User: Which surface of autophagy-related protein 27 (ATG27) from Vanderwaltozyma polyspora are we covering with this antibody Fv?

Target: LKCANNRVLRKYHIDKHSAKKSVARDTPPSKTTEKWYVNPCEEHPADDIYDGCDKSDDICGIVMVDLPVFNKDPFVIKRIEATDMASFTATEESNALVLRYTGISWGQNMVAANIRYFCDKNSNEDEITSSIWANNDISIIIKGPSGCKK

Starting Fv: VH: QVQLVQSGAEVKKPGSSVKVSCKASGYTFTDYWMNWVRQAPGQGLEWIGIIWPGDSDTRYNAKFQGRVTITVDKSTTTAYMELSSLRSEDTAVYFCARLEFSGWTEAFDIWGQGTTVTVSS VL: DIQMTQSPSSLSASVGDRVTITCKASQSIRSYLNWYQQKPGKAPKFLIYKASSLQSGVPDRFSGSGSGTDFTLTISSLQPEDFATYFCQQYYSYPYTFGQGTKLEIK

Here is the predicted structure of the unmutated complex.
Amino acid sequence: LKCANNRVLRKYHIDKHSAKKSVARDTPPSKTTEKWYVNPCEEHPADDIYDGCDKSDDICGIVMVDLPVFNKDPFVIKRIEATDMASFTATEESNALVLRYTGISWGQNMVAANIRYFCDKNSNEDEITSSIWANNDISIIIKGPSGCKK
Amino acid sequence: QVQLVQSGAEVKKPGSSVKVSCKASGYTFTDYWMNWVRQAPGQGLEWIGIIWPGDSDTRYNAKFQGRVTITVDKSTTTAYMELSSLRSEDTAVYFCARLEFSGWTEAFDIWGQGTTVTVSS
Amino acid sequence: DIQMTQSPSSLSASVGDRVTITCKASQSIRSYLNWYQQKPGKAPKFLIYKASSLQSGVPDRFSGSGSGTDFTLTISSLQPEDFATYFCQQYYSYPYTFGQGTKLEIK
């Protein structure tokens, strides 16, 4: 009941939604694909999640590199999974609901994730509109109903 | 000091109602969920329902839906649980319990002393 | 509703013994499990949250483990004050449900 009883999250429609996005970049001689899955309330897992993600993940991020010029198979260079083992807080900023995860393990490193939800009353689905790395922190922006107060 | 103090024992006839009170002190009443849990003699614990005192958002165990009402009075920092259409199997100790919610913690950290409700003909 | 089943229903042990109590959920609750201690005539006392995290002030002889459906509470060296009934409780979904209890008795 992580979201239903949380002092901040209980005010939002966040418990009914998950979001996915695959972003490809063409950076010759390579291609890079980032695949993101965000489901912080665990009640609405996507039916078709990416290989290497688990339906119980709050956040899953997979970064793959493809080197077709060198005739190599695609390979994963980064995998991020935030589960109930990570620290979690929810706060409100001016126009956004903010979820912060810390203590996400990636190899020997610790990663933080900031998920910022903005309200879009005209949409029935959450959309990941941005995913930006800064050092070992990932910032994800989501627009949709989850950012809207009840 | 954080404390939940409940009303005294009650003896009731089948078909009647009981209303148990739970006076909270030592903390901000509207910042924590309040719950009701019961324990029949020699038995385990059974969750009845939960209320957010700030706006009276209330959820019930379906087993009790239709005959339980949980309310609060913010001015006296008191929670109430009323159970109607009493039966002999409702004989139990009734507890109020505060829900601690911090990070991943979600647990009943402070309990009232319990109120014995006996339903007999 | 998620059923919580404890084993054993009761056990006898001596001061200094290591004791293990198990709790099984009827479906996966991930790690959303608490443990409580209750002495006769008293309200339950909160011990462990999230399957394995000790509440402040709980002696470190208490430990919890497990995830999914199978969970254990371990007391590494029993003390006289540990003789009580122990309950697990899931908080994965409403209604909150408790195990039936395990009574830990002297000898």

Reply: The site comprises the target's partly helical N-terminal stretch and nearby loops and strands. All structures and binding effects here are computed, not measured. Numbering runs sequentially along each chain, and antibody residues are marked VH or VL.

User: The starting Fv, our first reference, cannot be placed reliably, so its contacts are unknown. Take VH Tyr32 to Asp and Glu106 to Ile, with VL Tyr32 to Lys, Lys50 to Glu and Tyr92 to Phe. Does this mutant retain less predicted affinity?

Reply: No, it fares just as poorly, with no dependable binding mode. The reference stays.

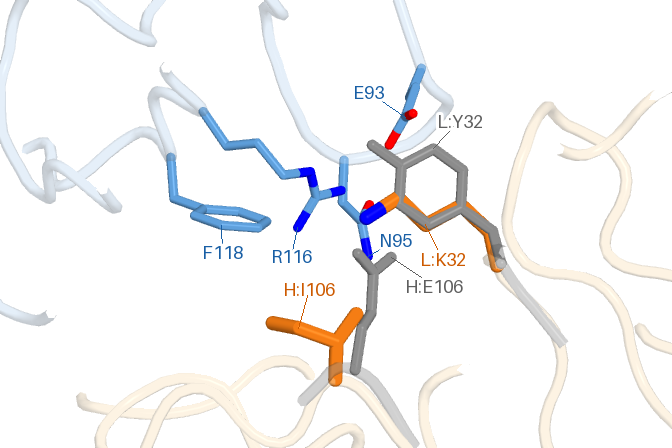
VL Tyr32 to Lys and VH Glu106 to Ile, old binder overlaid on the new pose, with old side chains gray, new ones orange, and target Glu93, Asn95, Arg116 and Phe118 blue. Each close-up shows one of several predicted models, with close polar atoms joined by dashes; some don't hold up in repeat predictions, and the text doesn't count them.

User: Do VH Asp31 to Trp, Tyr32 to Val and Asp55 to Gln, with VL Tyr32 to Arg and Tyr91 to Val, improve or worsen binding?

Reply: Neither; the prediction is equally poor and the placement still uncertain. These mutations are dropped.

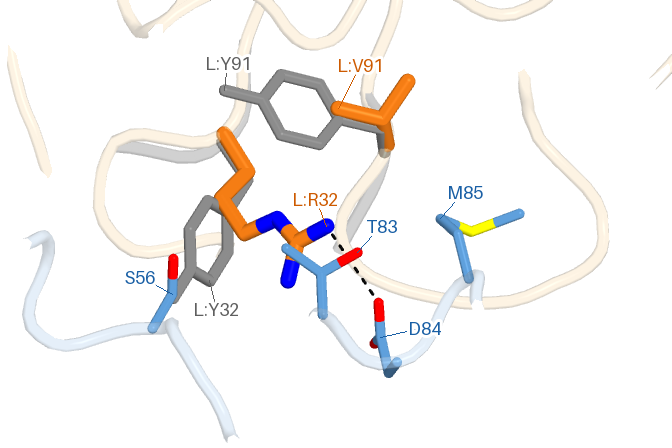
VL Tyr32 to Arg and Tyr91 to Val, old binder overlaid on the new pose, near target Ser56, Thr83, Asp84 and Met85.

User: Are VH Ile50 to Gln, Gly54 to Tyr and Ser102 to Glu, with VL Arg30 to Lys and Ser31 to Arg, predicted to strengthen or weaken binding?

Reply: Neither. This mutant becomes the reference, but it looks just as poor and offers no trustworthy contacts.

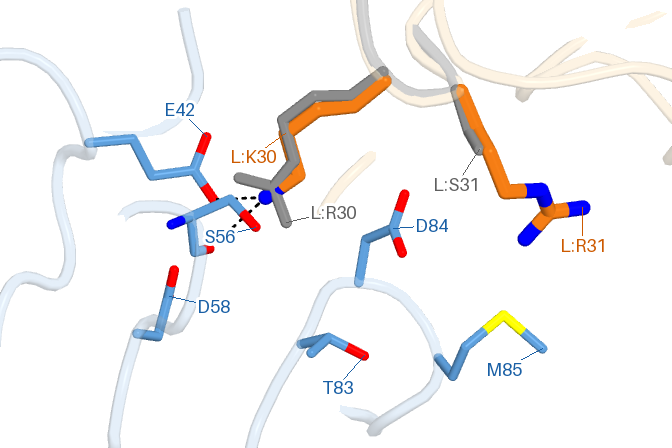
VL Arg30 to Lys and Ser31 to Arg, near target Glu42, Ser56, Asp58 and Asp84.

User: Does the VH Phe101 to Tyr mutant retain less affinity than that reference?

Reply: No, predicted binding is equally poor. The added hydroxyl leaves the placement unresolved, and Phe stays.

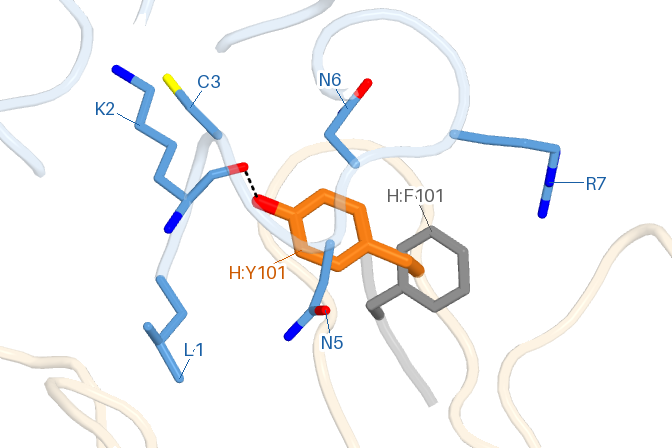
VH Phe101 to Tyr, near target Lys2, Asn5, Asn6 and Arg7.

User: Can you tell me whether VH Ala107 to Tyr and Ile110 to Tyr, with VL Lys30 to Arg, improve or worsen binding?

Reply: They greatly improve predicted binding, and all are kept. The Fv now has a defined position, where VL Arg30 forms salt bridges with target Glu42 and Asp84 and rests against Ser56. Neither tyrosine makes lasting contact. Arginine's broad guanidinium group may span the two carboxylates better than lysine can. Yet the starting Fv also has this arginine, so other changes probably contribute.

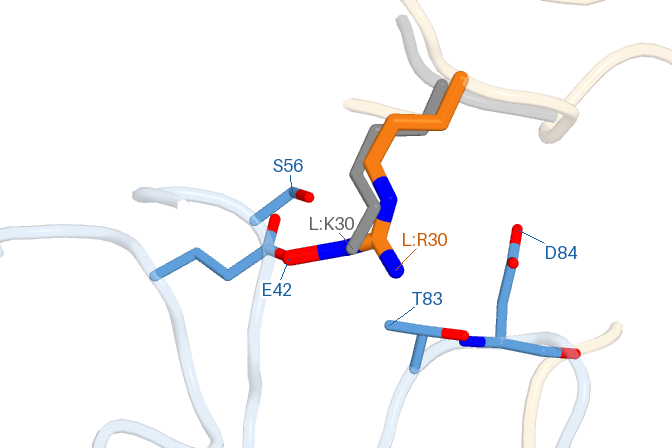
VL Lys30 to Arg, near target Glu42, Ser56, Thr83 and Asp84.

User: Next come VH Tyr54 to Gly and Phe101 to Ile, with VL Arg31 to Ser, Ser53 to Thr and Gln55 to Glu. VH Phe101 lies against target Asn5, Asn6 and Arg7, VL Arg31 pairs with target Asp84, and the others lack stable contacts. Is binding predicted to strengthen or weaken?

Reply: It is predicted to strengthen, making this the reference. VH Ile101 touches only target Asn5. VL Ser31 gives up the salt bridge, while VL Tyr32 gains a hydrogen bond to target Asp84. VH Glu106 loses its bond to the target Lys2 backbone, and VL Tyr94 leaves target Ala4. These contacts don't readily explain the gain, and no single mutation can be credited.

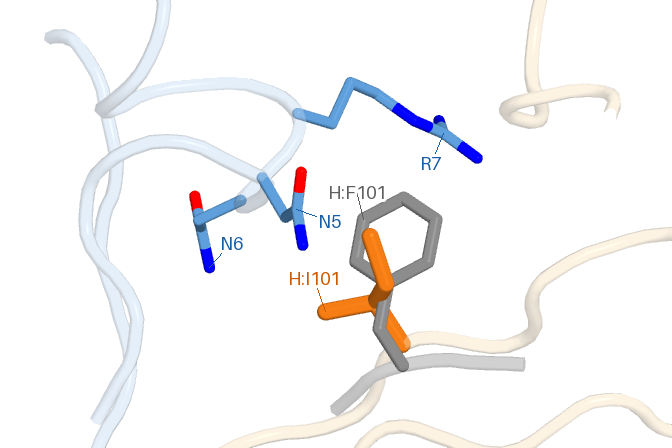
VH Phe101 to Ile, near target Asn5, Asn6 and Arg7.

User: Does VL Thr53 to Ser, at a position off the interface, leave less affinity?

Reply: No, predicted affinity is about the same, and Thr stays. Ser makes no lasting contact either, though VL Tyr32 loses its packing against target Asp84.

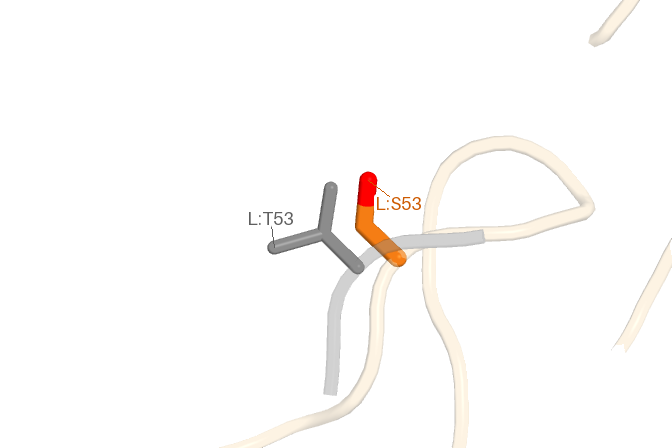
VL Thr53 to Ser, with no target residue close enough to draw.

User: Consider VH Ile101 to Val, with VL Thr53 to Ser and Glu55 to Gln. Only the isoleucine touches the target, at Asn5. Does binding improve or worsen?

Reply: Neither; the prediction looks neutral and the reference stands. Val still reaches target Asn5, although VH Glu106 stops packing there. A smaller branched side chain seems sufficient.

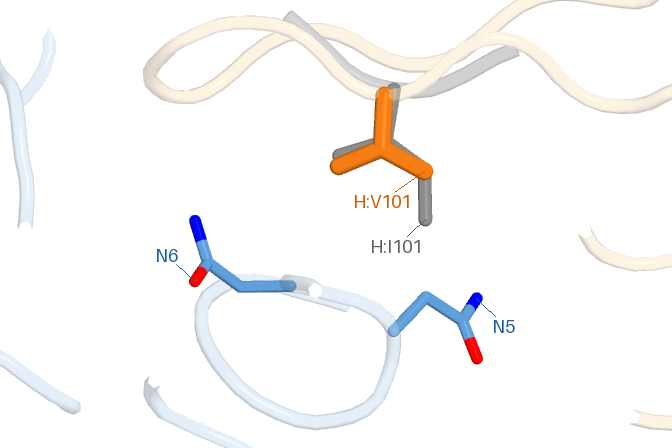
VH Ile101 to Val, near target Asn5 and Asn6.

User: VH Tyr107 to Ala and Tyr110 to Ile remove two rings that don't engage the target. Is that predicted to strengthen or weaken binding?

Reply: Neither; predicted binding stays about the same, and the reference keeps its tyrosines. The replacements don't engage it either, while VL Arg30 gains packing against target Glu42. The rings look dispensable here, which points to the arginine as the main source of the earlier jump.

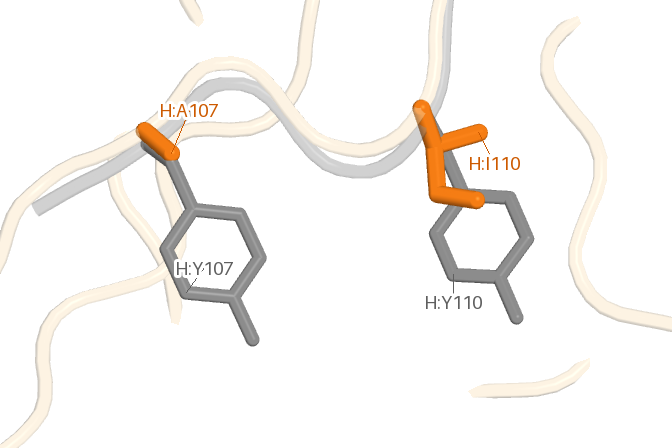
VH Tyr107 to Ala and Tyr110 to Ile, with no target residue close enough to draw.

User: Now take VH Trp104 to Phe with the noncontacting VL Thr53 to Ser. The tryptophan sits against target Asp58, Thr83, Asp84, Phe88 and Tyr101 and hydrogen-bonds to the Ala86 backbone. Does this mutant retain less affinity?

Reply: No, it is predicted to hold more and becomes the reference. Phe loses the hydrogen bond but keeps the packing partners and adds target Lys2. Since the VL mutation alone is neutral, Phe probably deserves the credit. Its smaller ring may fit this partly aromatic pocket better.

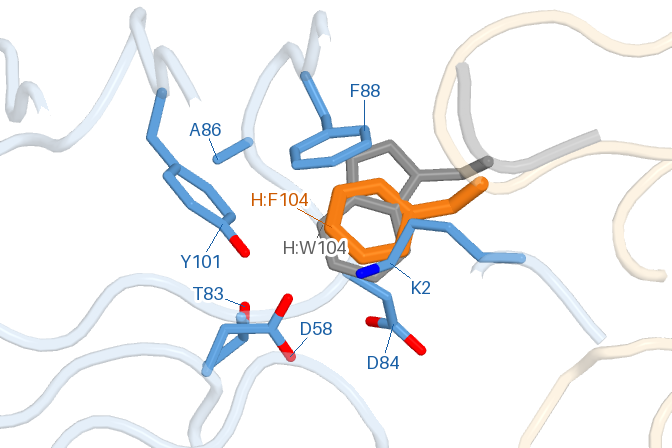
VH Trp104 to Phe, among target Lys2, Asp58, Asp84, Ala86, Phe88 and Tyr101.

User: Do VH Gln50 to Val and VL Tyr92 to Lys improve or worsen binding? The glutamine hydrogen-bonds to target Asn5, and the tyrosine both hydrogen-bonds to and leans on target Glu42.

Reply: They worsen predicted binding and are dropped. Val loses target Asn5, while Lys forms a salt bridge with target Glu42. VL Tyr32 switches its hydrogen bond from target Asp84 to Glu42, VL Tyr91 loses its backbone bond to target Leu1, and VH Trp33 leaves target Arg10. The new charge pair apparently cannot offset these losses, though either mutation could be responsible.

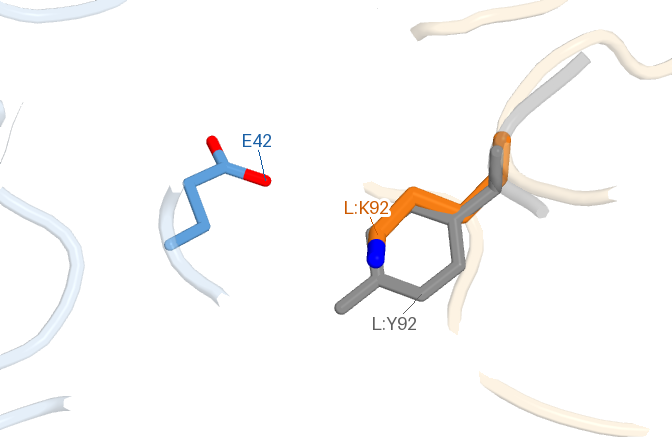
VL Tyr92 to Lys, beside target Glu42.

User: Are VL Arg30 to Thr and Lys50 to Arg predicted to strengthen or weaken binding? The existing arginine bridges target Glu42 and Asp84, and the lysine lies against Asp84, hydrogen-bonding to its backbone.

Reply: They are predicted to weaken it, so the reference stays. Thr only grazes target Asp84, while VL Arg50 keeps the lysine's contacts and adds a salt bridge there. VH Tyr32, Glu100 and Ile101 pick up target Arg7, but VH Phe104 loses target Tyr101 and VL Tyr32 loses its bond to target Asp84. Losing the bridge across both acids is a likely cause, though it isn't isolated.

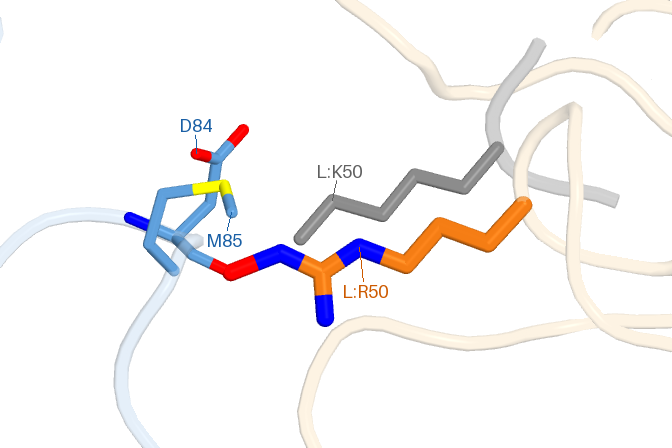
VL Lys50 to Arg, near target Asp84 and Met85.

User: Take VH Ile101 to Phe and Phe104 to Trp, with VL Ser53 to Thr. The old residues respectively touch target Asn5, fill the pocket and sit off the interface. Does this mutant retain less affinity?

Reply: Yes, slightly less in the prediction, and it isn't kept. VH Phe101 adds target Lys2 and Asn6, VH Trp104 regains the target Ala86 bond, and VL Thr53 stays clear. VH Trp33 loses target Arg10, so the bulkier rings may shift the fit.

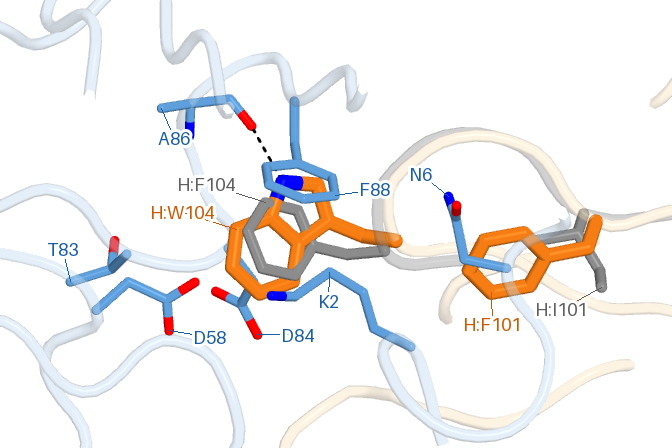
VH Phe104 to Trp and Ile101 to Phe, near target Lys2, Asn6, Ala86 and Phe88.

User: Does VH Phe104 to Trp in that pocket, with the noncontacting VL Glu55 to Gln, improve or worsen binding?

Reply: It worsens predicted binding, and the reference holds. Trp adds target Cys3 and Leu9, loses Thr83 and hydrogen-bonds to Asp58. Gln stays clear, and VH Trp33 again loses target Arg10. The larger ring is the likelier cause, since the VL mutation also appears in an earlier neutral mutant.

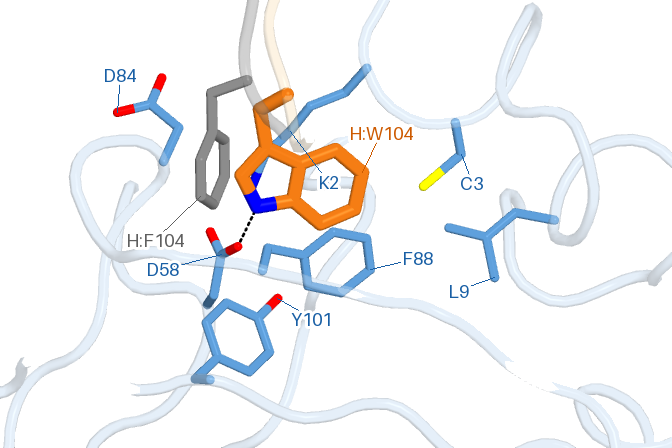
VH Phe104 to Trp, among target Lys2, Cys3, Leu9, Asp58, Phe88 and Tyr101.

User: Which design comes out best, and what does this target want?

Reply: The best is the current reference: VH: QVQLVQSGAEVKKPGSSVKVSCKASGYTFTDYWMNWVRQAPGQGLEWIGQIWPGDSDTRYNAKFQGRVTITVDKSTTTAYMELSSLRSEDTAVYFCARLEIEGFTEYFDYWGQGTTVTVSS VL: DIQMTQSPSSLSASVGDRVTITCKASQSIRSYLNWYQQKPGKAPKFLIYKASSLESGVPDRFSGSGSGTDFTLTISSLQPEDFATYFCQQYYSYPYTFGQGTKLEIK

It differs from the start by VH Gln50, Ile101, Glu102, Phe104, Tyr107 and Tyr110, and VL Glu55. Its predicted binding is far better, with moderate confidence in the interface.

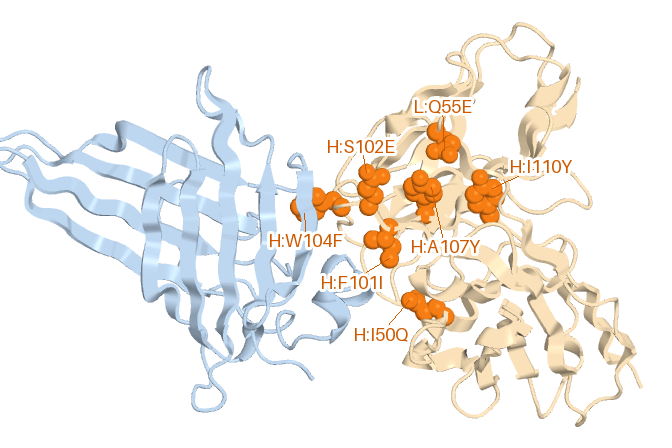
The final complex, target pale blue and binder pale orange, with side chains that differ from the start as orange spheres.

The predictions favor arginine at VL 30 to span target Glu42 and Asp84, supported by hydrogen bonds from VL Tyr32, Lys50 and Tyr92. They favor phenylalanine at VH 104, against target Phe88 and Tyr101, while Ile or Val serves at VH 101. In the model, target Asn5 takes hydrogen bonds from VH Gln50 and Glu106 and VL Tyr94 and Tyr96. Target Arg10 pairs with VH Asp55 and Asp57 and rests against VH Trp33 and Trp52.

The predictions argue against tryptophan at VH 104, a short side chain at VL 30, and swapping VH Gln50 and VL Tyr92 for Val and Lys, although each warning rests on combined mutations. An extra hydrogen bond or salt bridge does not ensure better predicted binding when neighboring contacts are lost.